The target, a beta-lactamase hydrolase-like protein phosphatase-like domain-containing protein from Hyphomicrobiales, poses a problem of mixed chemistry. The site combines a strand with exposed backbone, a glycine-containing loop, and helices that set nonpolar patches beside acidic and basic side chains. The binder is an antibody Fv with a heavy chain (HC) and a light chain (LC).

Target sequence: MNINRIADDFAVSPQISPEDVAAVKAAGYKSIICNRPDGEDMGQPEAEIIARAAEAAGLPFRHIPVVSGNITMNDLTDMAAALKELPGPVFAYCRSGGRCTNLYGAIRDRGL

Starting design: VH: EVQLVESGGGLIQPGGSLRLSCAASGLTLSKYWMSWVRQAPGKGLEWVSVIYQAGSAEYADSVKGRFTISRDNSKNTLYLQMNSLRAEDTAVYYCARFSPPDGSWGQGTLVTVSS VL: DIQMTQSPSSLSASVGDRVTITCQASQDISFLLNWYQQKPGKAPKLLIYDADKLATGVPSRFSGSGSGTDFTFTISSLQPEDIATYYCQQSLQIPRTFGQGTRLEIK

This is the structural model for those sequences.
């Protein structure tokens, strides 16, 4: 599992499996965000499956799906609210981690 | 007032190495994504690299493996280590923070790679 | 990578003219587009962010519009100090990419 730390309180990753949630918790992350819409690739775990694994591990989970290449202001607002509400450090994933990184950067650039 | 001041540019032969510096005042570099952007003479702007708050970095394909961005938080200074320089690396190099409504850019430092 | 294509590559206009520059992204970038002004020998200066918002201290004769893939930058009444090269830049993703630039001259 490849974790890319963007800030002290925020890291990103490619798609994870339910089995990866234990390792995310063990690495010290306190919540999980999925930025990937369901159904992008064959064999992609649904966000709900990851959410149930996170819940079982005691990690709050938020699904904020963002369409690749089409980030909206609502996406930024929702993500910013989640980053304020969820216990940190926060672990976010999408297909490659790129969407998560771009969302975080856009929020910080705008002082959200 | 935010000020970004680049230095370390100069004339170097192909294959050589050079380290650029960007001294910052009026902002704490470690709180922001910081980038290097270059501009070849008479040409447009090309993004080169970014360093994130935690110190991880991304690079343009054209410089990957040859350039390294880094930051010294105690000096509030951004660096670009450029190795294996090529003629096509000739450019003015800017350090920049892409933050609306007030983007911050230095005035740039010229790197010339010539035999 | 997202390719940004500006047009025209250069133009010449008279003081007082309306000037329009266009920028096209190779994929949908929503509203995440900036416009920069660069005068000879100077660093770029942010004029427009998020497609249509003026940066701090920028005169109201500058404006931007568009979303998705097609964007327009307008100077409503050209002034002599507006001689510069103008660049669009997408802020959706890394690598940040710029248009090729539009060199603006006064007749």
């Amino acid at each position: 599992m490849n974790i890319n730390r963007i800030a002290d309180d925020f890291a990103v990753s490619p798609q994870i499996s339910p089995e990866d949630v234990a390792a995310v918790k063990a690495a010290g992350y306190k919540s999980i965000i999925c930025n990937r819409p369901d159904g992008e690739d064959m064999g992609q775990p649904e966000a709900e499956i990851i959410a149930r694994a996170a819940e079982a591990a005691g990690l709050p989970f938020r699904h904020i799906p963002v369409v690749s290449g089409n980030i909206t202001m609502n996406d930024l607002t929702d993500m910013a609210a989640a980053l304020k509400e969820l216990p940190g450090p926060v672990f976010a994933y999408c297909r490659s981690g790129g969407r998560c990184t771009n969302l975080y950067g856009a929020i910080r650039d705008r002082g959200l | 007032e935010v000020q970004l001041v680049e230095s370390g540019g100069g004339l170097i032969q192909p294959g050589g190495s050079l380290r650029l510096s960007c001294a910052a005042s009026g902002l704490t570099l470690s709180k922001y994504w910081m980038s290097w952007v270059r501009q070849a003479p008479g040409k447009g702007l090309e993004w080169v690299s970014v360093i994130y708050q935690a110190g991880s970095a991304e690079y343009a394909d054209s410089v990957k493996g040859r350039f390294t961005i880094s930051r010294d938080n105690s000096k509030n200074t951004l660096y670009l280590q450029m190795n294996s320089l090529r003629a096509e690396d000739t450019a003015v190099y800017y350090c920049a923070r892409f933050s609306p409504p007030d983007g911050s850019w230095g005035q740039g430092t010229l790197v010339t790679v010539s035999s | 990578d997202i390719q940004m294509t500006q047009s025209p590559s250069s133009l010449s206009a008279s003081v007082g003219d309306r000037v329009t520059i266009t920028c096209q992204a190779s994929q949908d970038i929503s509203f995440l587009l900036n416009w920069y002004q660069q005068k000879p020998g100077k660093a770029p200066k942010l004029l427009i962010y998020d497609a249509d918002k003026l940066a701090t201290g920028v005169p109201s004769r500058f404006s931007g519009s568009g979303s998705g893939t097609d964007f327009t930058f307008t100077i409503s009444s050209l002034q002599p100090e507006d001689i510069a090269t103008y660049y669009c830049q997408q802020s959706l993703q890394i690598p940040r990419t710029f248009g090729q630039g539009t060199r603006l001259e006064i007749k």

All structures and effects here are computed, so a prediction, not an assay, decides each outcome. Numbering is sequential along each chain, and residues without an HC or LC label belong to the target. Each trial is compared with the incumbent, the best design so far.

Trial 1 makes HC E58->L in CDR-H2, where the glutamate only grazes target N4. With this edit, predicted binding falls sharply. The variant has no reliable pose, and so slight an original contact does not explain the loss. The carboxylate may support the loop or the local charge balance in a way leucine cannot.

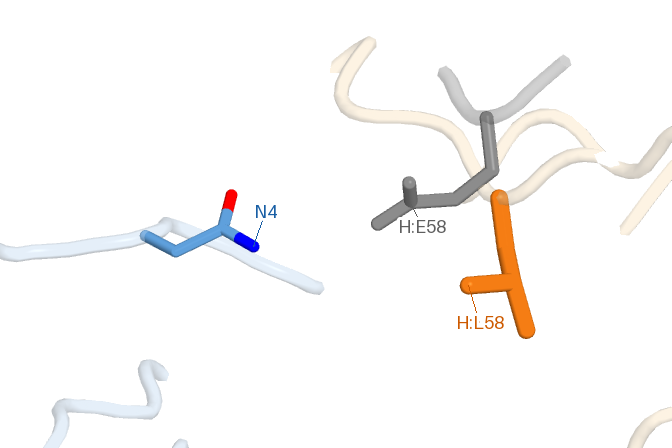
HC E58->L beside target N4, with the old side chain gray, the new one orange and target residues blue. Here and below, any dashes link polar atoms that lie close in one sampled model; the text counts only contacts that most of the models share.

Trial 2 combines HC P100->S in CDR-H3 with LC D28->T in CDR-L1. The proline packs against target D109, and the aspartate brushes G69 and N70. The variant's predicted affinity increases, and it becomes the incumbent. HC S100 lightly touches D109 and R110, LC T28 packs against G69, and LC F31 loses its contact with M73. A neutral side chain may sit more easily against the glycine, or serine may relax CDR-H3, but neither edit is isolated.

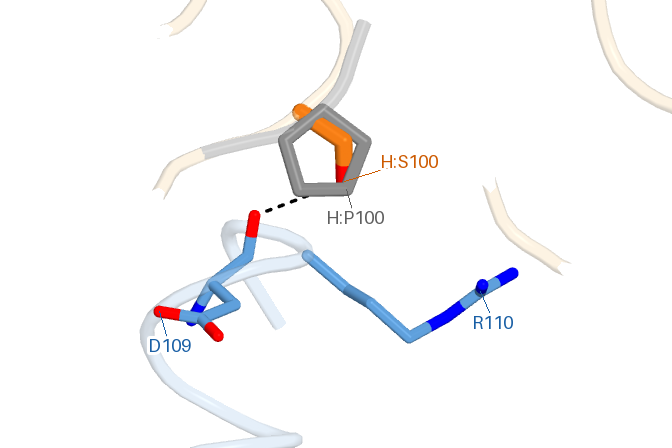
HC P100->S with target D109 and R110.

Trial 3 makes HC S99->Y and HC S100->N. Both serines skim target D109, and the second also reaches R110. The change seems to do little to predicted binding, and the incumbent stays. HC Y99 packs against D109, while HC N100 forms a backbone-to-backbone hydrogen bond with it. These added contacts bring no net benefit, perhaps because fitting the larger residues carries a cost.

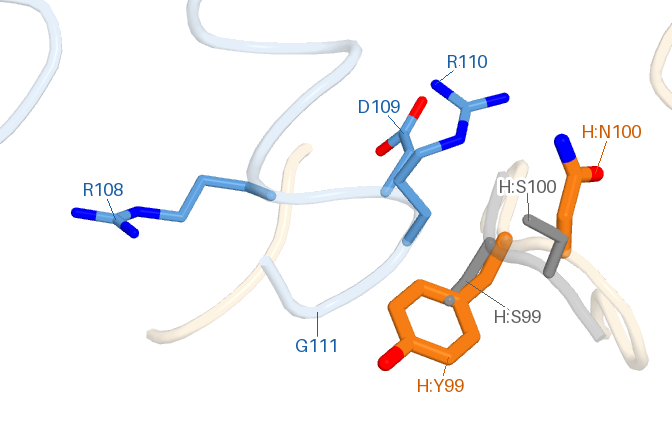
HC S99->Y and HC S100->N with target R108, D109, R110 and G111.

Trial 4 makes LC D50->S in CDR-L2, where the aspartate forms a salt bridge with target R110. Per the model, the edit probably impairs recognition severely, and it is dropped. Serine still hydrogen-bonds to R110 but cannot balance its charge, the likely cause of the loss. The wider interface also shifts. HC A54 loses its backbone bond to I6 and its packing on I6 and A7. New contacts from HC W33 to the I6 backbone, LC F31 to M73 and LC L32 to L76 do not compensate.

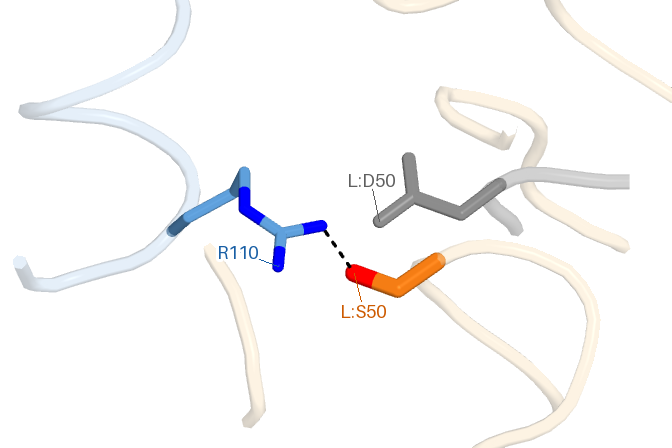
LC D50->S with target R110.

Trial 5 makes HC F98->I in CDR-H3, where the phenylalanine has only a glancing contact with target D109. With this edit, modelled binding goes up, and the variant becomes the incumbent. The isoleucine has no persistent contact with the target, but HC S100 now packs against D109 and LC F31 regains M73. The benefit is probably indirect, with the smaller, branched side chain letting nearby loops settle against the site.

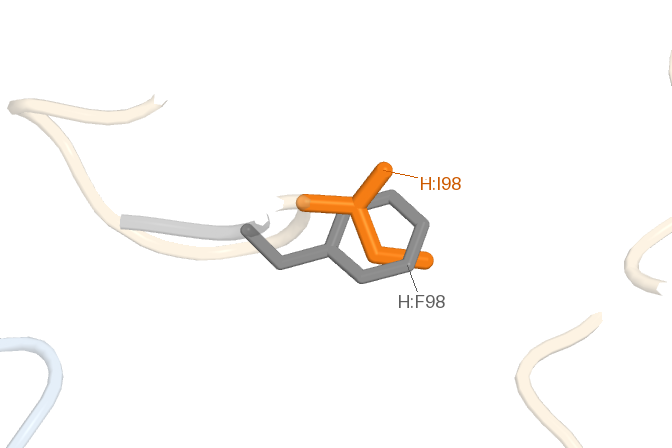
HC F98->I, with no target residue close enough to be drawn.

Trial 6 makes HC S99->Y alone, replacing a serine that grazes target D109. The variant's computed affinity decreases steeply, and the incumbent stands. Tyrosine again packs against D109, so the contacts do not explain the loss. In trial 3 it was accompanied by HC F98 and HC N100, which suggests that tolerance of the ring depends on its neighbours.

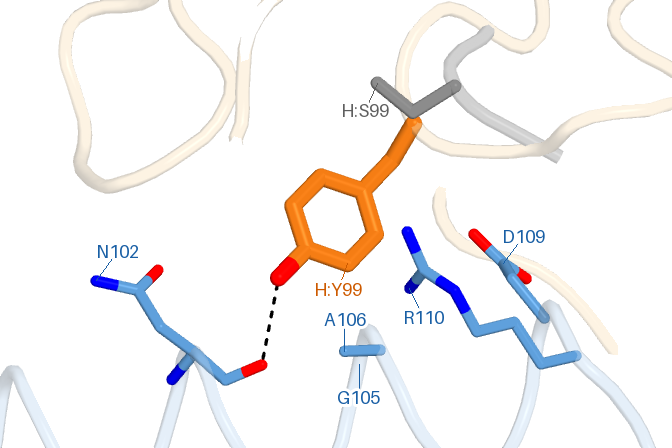
HC S99->Y with target N102, G105, A106, D109 and R110.

Trial 7 pairs HC A54->Q in CDR-H2 with LC I94->Y in CDR-L3. The alanine packs against target R5, I6 and A7 and shares a backbone hydrogen bond with I6, while the isoleucine lightly touches N102. The change seems to hurt predicted binding badly, and it is not kept. No dependable pose emerges. Glutamine may crowd the strand, or tyrosine may fit poorly near N102, and the pair leaves the cause unresolved.

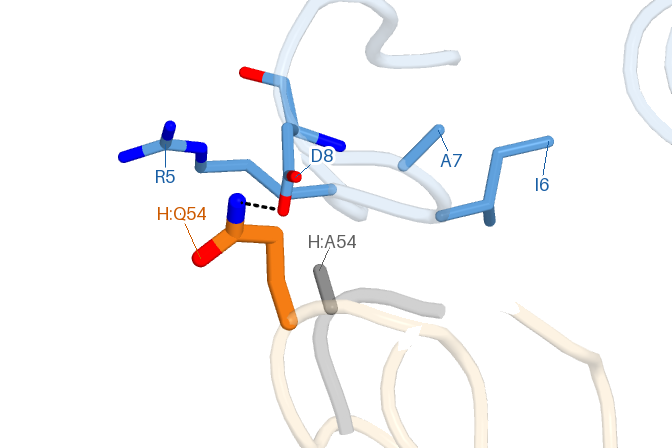
HC A54->Q with target R5, I6, A7 and D8.

Trial 8 makes LC S30->Y in CDR-L1. The serine lies against target N70 and hydrogen-bonds to the backbone of I71. Per the model, the edit probably weakens recognition greatly, so the serine stays. The variant cannot be placed with confidence. A small hydroxyl side chain can bond to a loop at close range, whereas tyrosine holds its hydroxyl much farther out, on a ring that probably lacks room here.

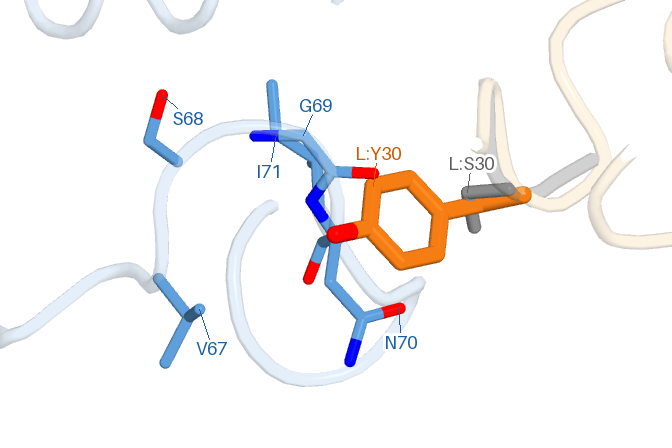
LC S30->Y laid onto the earlier design's pose, with target V67, S68, G69, N70 and I71.

Trial 9 combines HC S99->Y with LC L92->N in CDR-L3. The serine brushes target D109, while the leucine packs against I71 and makes a backbone hydrogen bond to N102. With these edits, predicted binding goes far down, and the incumbent is unchanged. HC Y99 only skims D109. LC N92 keeps the backbone bond but gives up the I71 packing, and LC R96 gains a hydrogen bond to N102. The tyrosine alone causes a large predicted loss on this background, so the result says little about the asparagine.

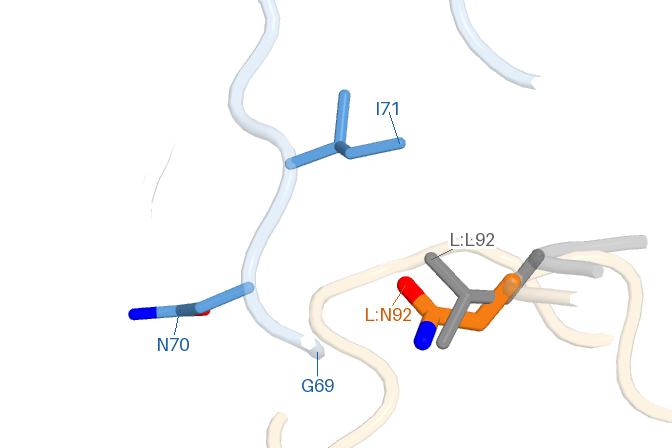
LC L92->N with target G69, N70 and I71.

Trial 10 makes HC P101->G in CDR-H3 and LC L32->V in CDR-L1. The proline grazes target D109, and the leucine packs against I71. The variant's expected affinity decreases, and both edits are discarded. The glycine has no lasting target contact, the valine only brushes I71 and R110, and HC S100 loses its packing on D109. A looser CDR-H3 and poorer coverage of I71 are both plausible causes.

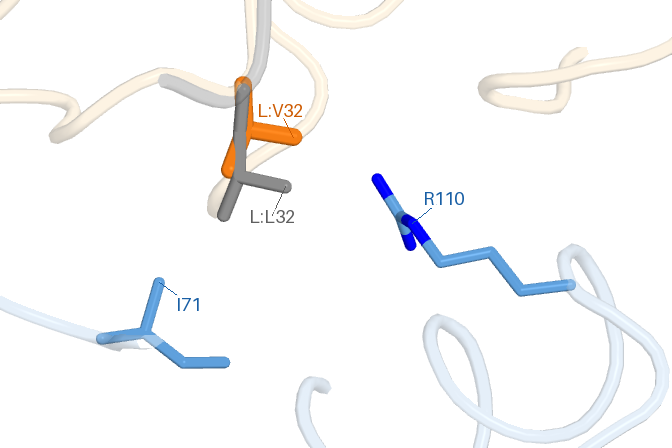
LC L32->V with target I71 and R110.

Trial 11 makes HC R97->Y at the base of CDR-H3, where the arginine lightly touches target R108. The change seems to do substantial harm to modelled binding, and the arginine is retained. Tyrosine makes no stable contact with the target. Losing so marginal a contact hardly accounts for the result, but arginine here often supports CDR-H3 in antibodies, so the effect may be structural.

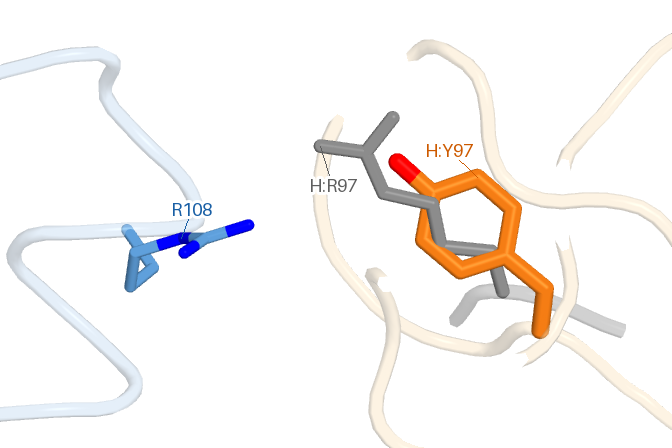
HC R97->Y with target R108.

Trial 12 makes HC A54->W, replacing the alanine that lies against target R5, I6 and A7 and pairs with the I6 backbone. Per the model, the edit probably impairs recognition profoundly, and the incumbent holds. No credible pose is found. Backbone pairing requires a close approach, which an indole probably blocks. The same crowding could account for the glutamine variant in trial 7.

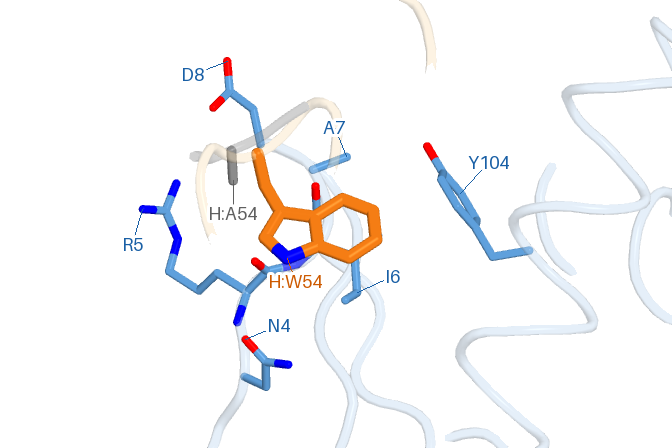
HC A54->W laid onto the earlier design's pose, with target N4, R5, I6, A7, D8 and Y104.

Trial 13 combines LC T28->L with LC L92->N. The threonine packs against target G69, and the leucine contacts I71 and bonds through its backbone to N102. With these edits, predicted binding rises, and the variant becomes the incumbent. LC L28 still covers G69, and LC N92 keeps the N102 bond without the I71 packing. LC S30 gains a backbone-to-backbone hydrogen bond with G69, and LC R96 gains a hydrogen bond to N102, as in trial 9. Better hydrogen bonding around the loop and helix may explain the gain, though neither edit is tested alone.

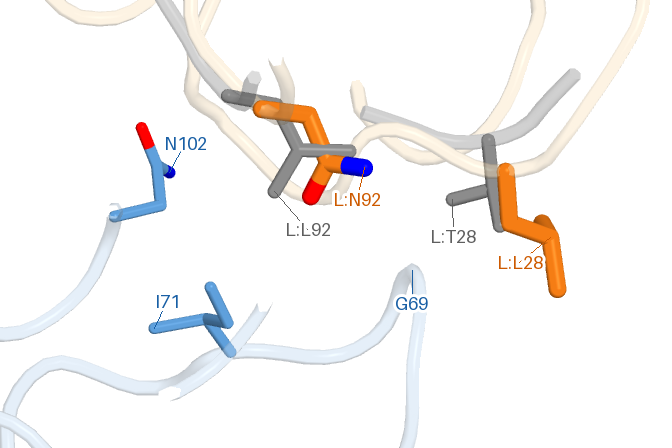
LC L92->N and LC T28->L with target G69, I71 and N102.

Trial 14 makes HC S99->Y on this new background, where the serine still only grazes target D109. The variant's predicted affinity drops sharply, and it is set aside. Tyrosine makes no closer contact with D109, and LC F31 loses its packing on M73. The ring may disturb the arrangement of the binding loops while adding nothing at the interface.

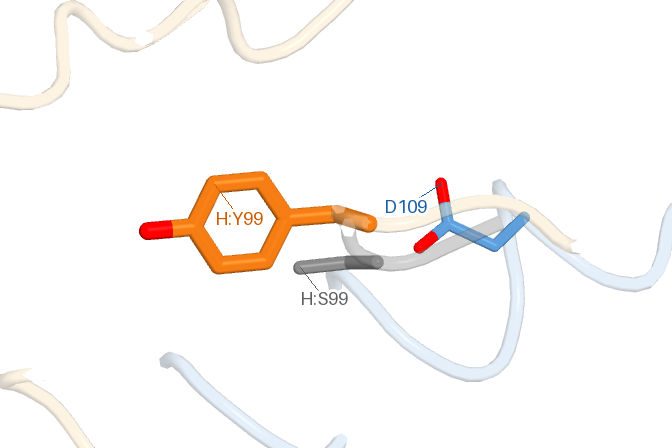
HC S99->Y with target D109.

Trial 15 pairs HC S56->T in CDR-H2 with HC S99->Y. The first serine hydrogen-bonds to target N4 and the R5 backbone, and the second brushes D109. The change seems to hurt computed binding, and the incumbent remains. HC T56 keeps the bond to R5 but loses the one to N4, while HC Y99 merely skims D109. The decline is milder than with tyrosine alone, so threonine may partly offset it, although the contacts do not show how.

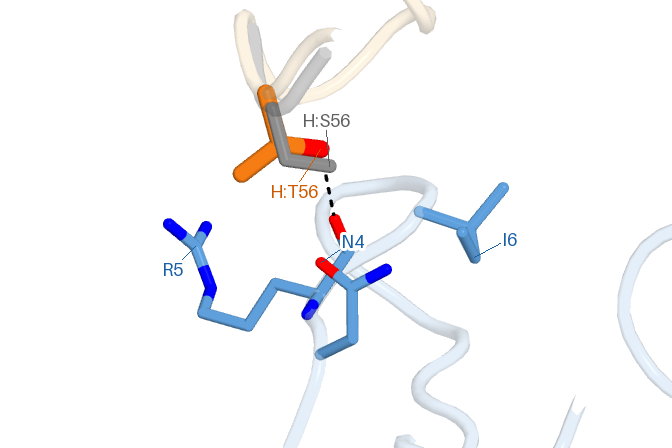
HC S56->T with target N4, R5 and I6.

The best design overall comes from trial 13 and carries HC F98->I, HC P100->S, LC D28->L and LC L92->N. It has a confidently modelled interface and is predicted to bind far better than the start.

Final design: VH: EVQLVESGGGLIQPGGSLRLSCAASGLTLSKYWMSWVRQAPGKGLEWVSVIYQAGSAEYADSVKGRFTISRDNSKNTLYLQMNSLRAEDTAVYYCARISSPDGSWGQGTLVTVSS VL: DIQMTQSPSSLSASVGDRVTITCQASQLISFLLNWYQQKPGKAPKLLIYDADKLATGVPSRFSGSGSGTDFTFTISSLQPEDIATYYCQQSNQIPRTFGQGTRLEIK

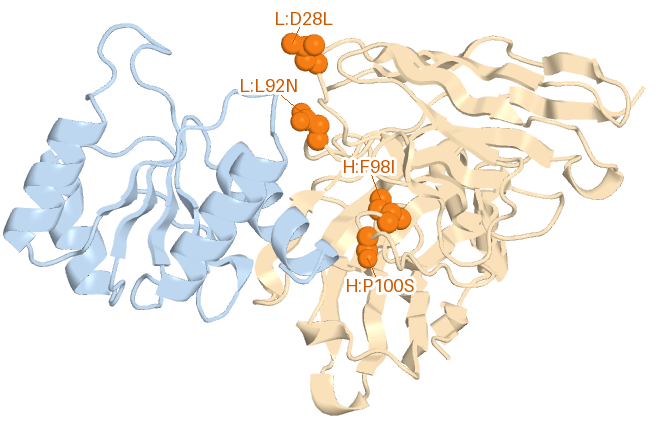
The whole final complex, with the target pale blue, the binder pale orange and the side chains that differ from the start as orange spheres.

The predictions favor a binder that approaches the target's strand and loop closely with small residues. At the strand, HC Q53 and HC A54 pair with the I6 backbone, alanine leaves room for that approach, and HC S56 bonds to N4 and R5. The aromatic rings of HC W33 and HC Y52 together cover I6, T101 and G105. At the loop, the small, polar LC S30 bonds to G69 and I71, flanked by nonpolar LC L28 on G69, LC L32 on I71 and LC F31 on T72 and M73.

On the helical face, the predictions favor a carboxylate at LC 50 opposite R110, hydrogen bonds from the LC N92 backbone and LC R96 to N102, and compact serines at HC 99 and HC 100 beside D109. They also favor isoleucine over phenylalanine at HC 98, and retention of HC E58 and HC R97, although all three have little or no target contact. They disfavor bulky rings at HC 54 and LC 30, tyrosine at HC 99 in the improved CDR-H3, and the loss of the charge that pairs with target R110.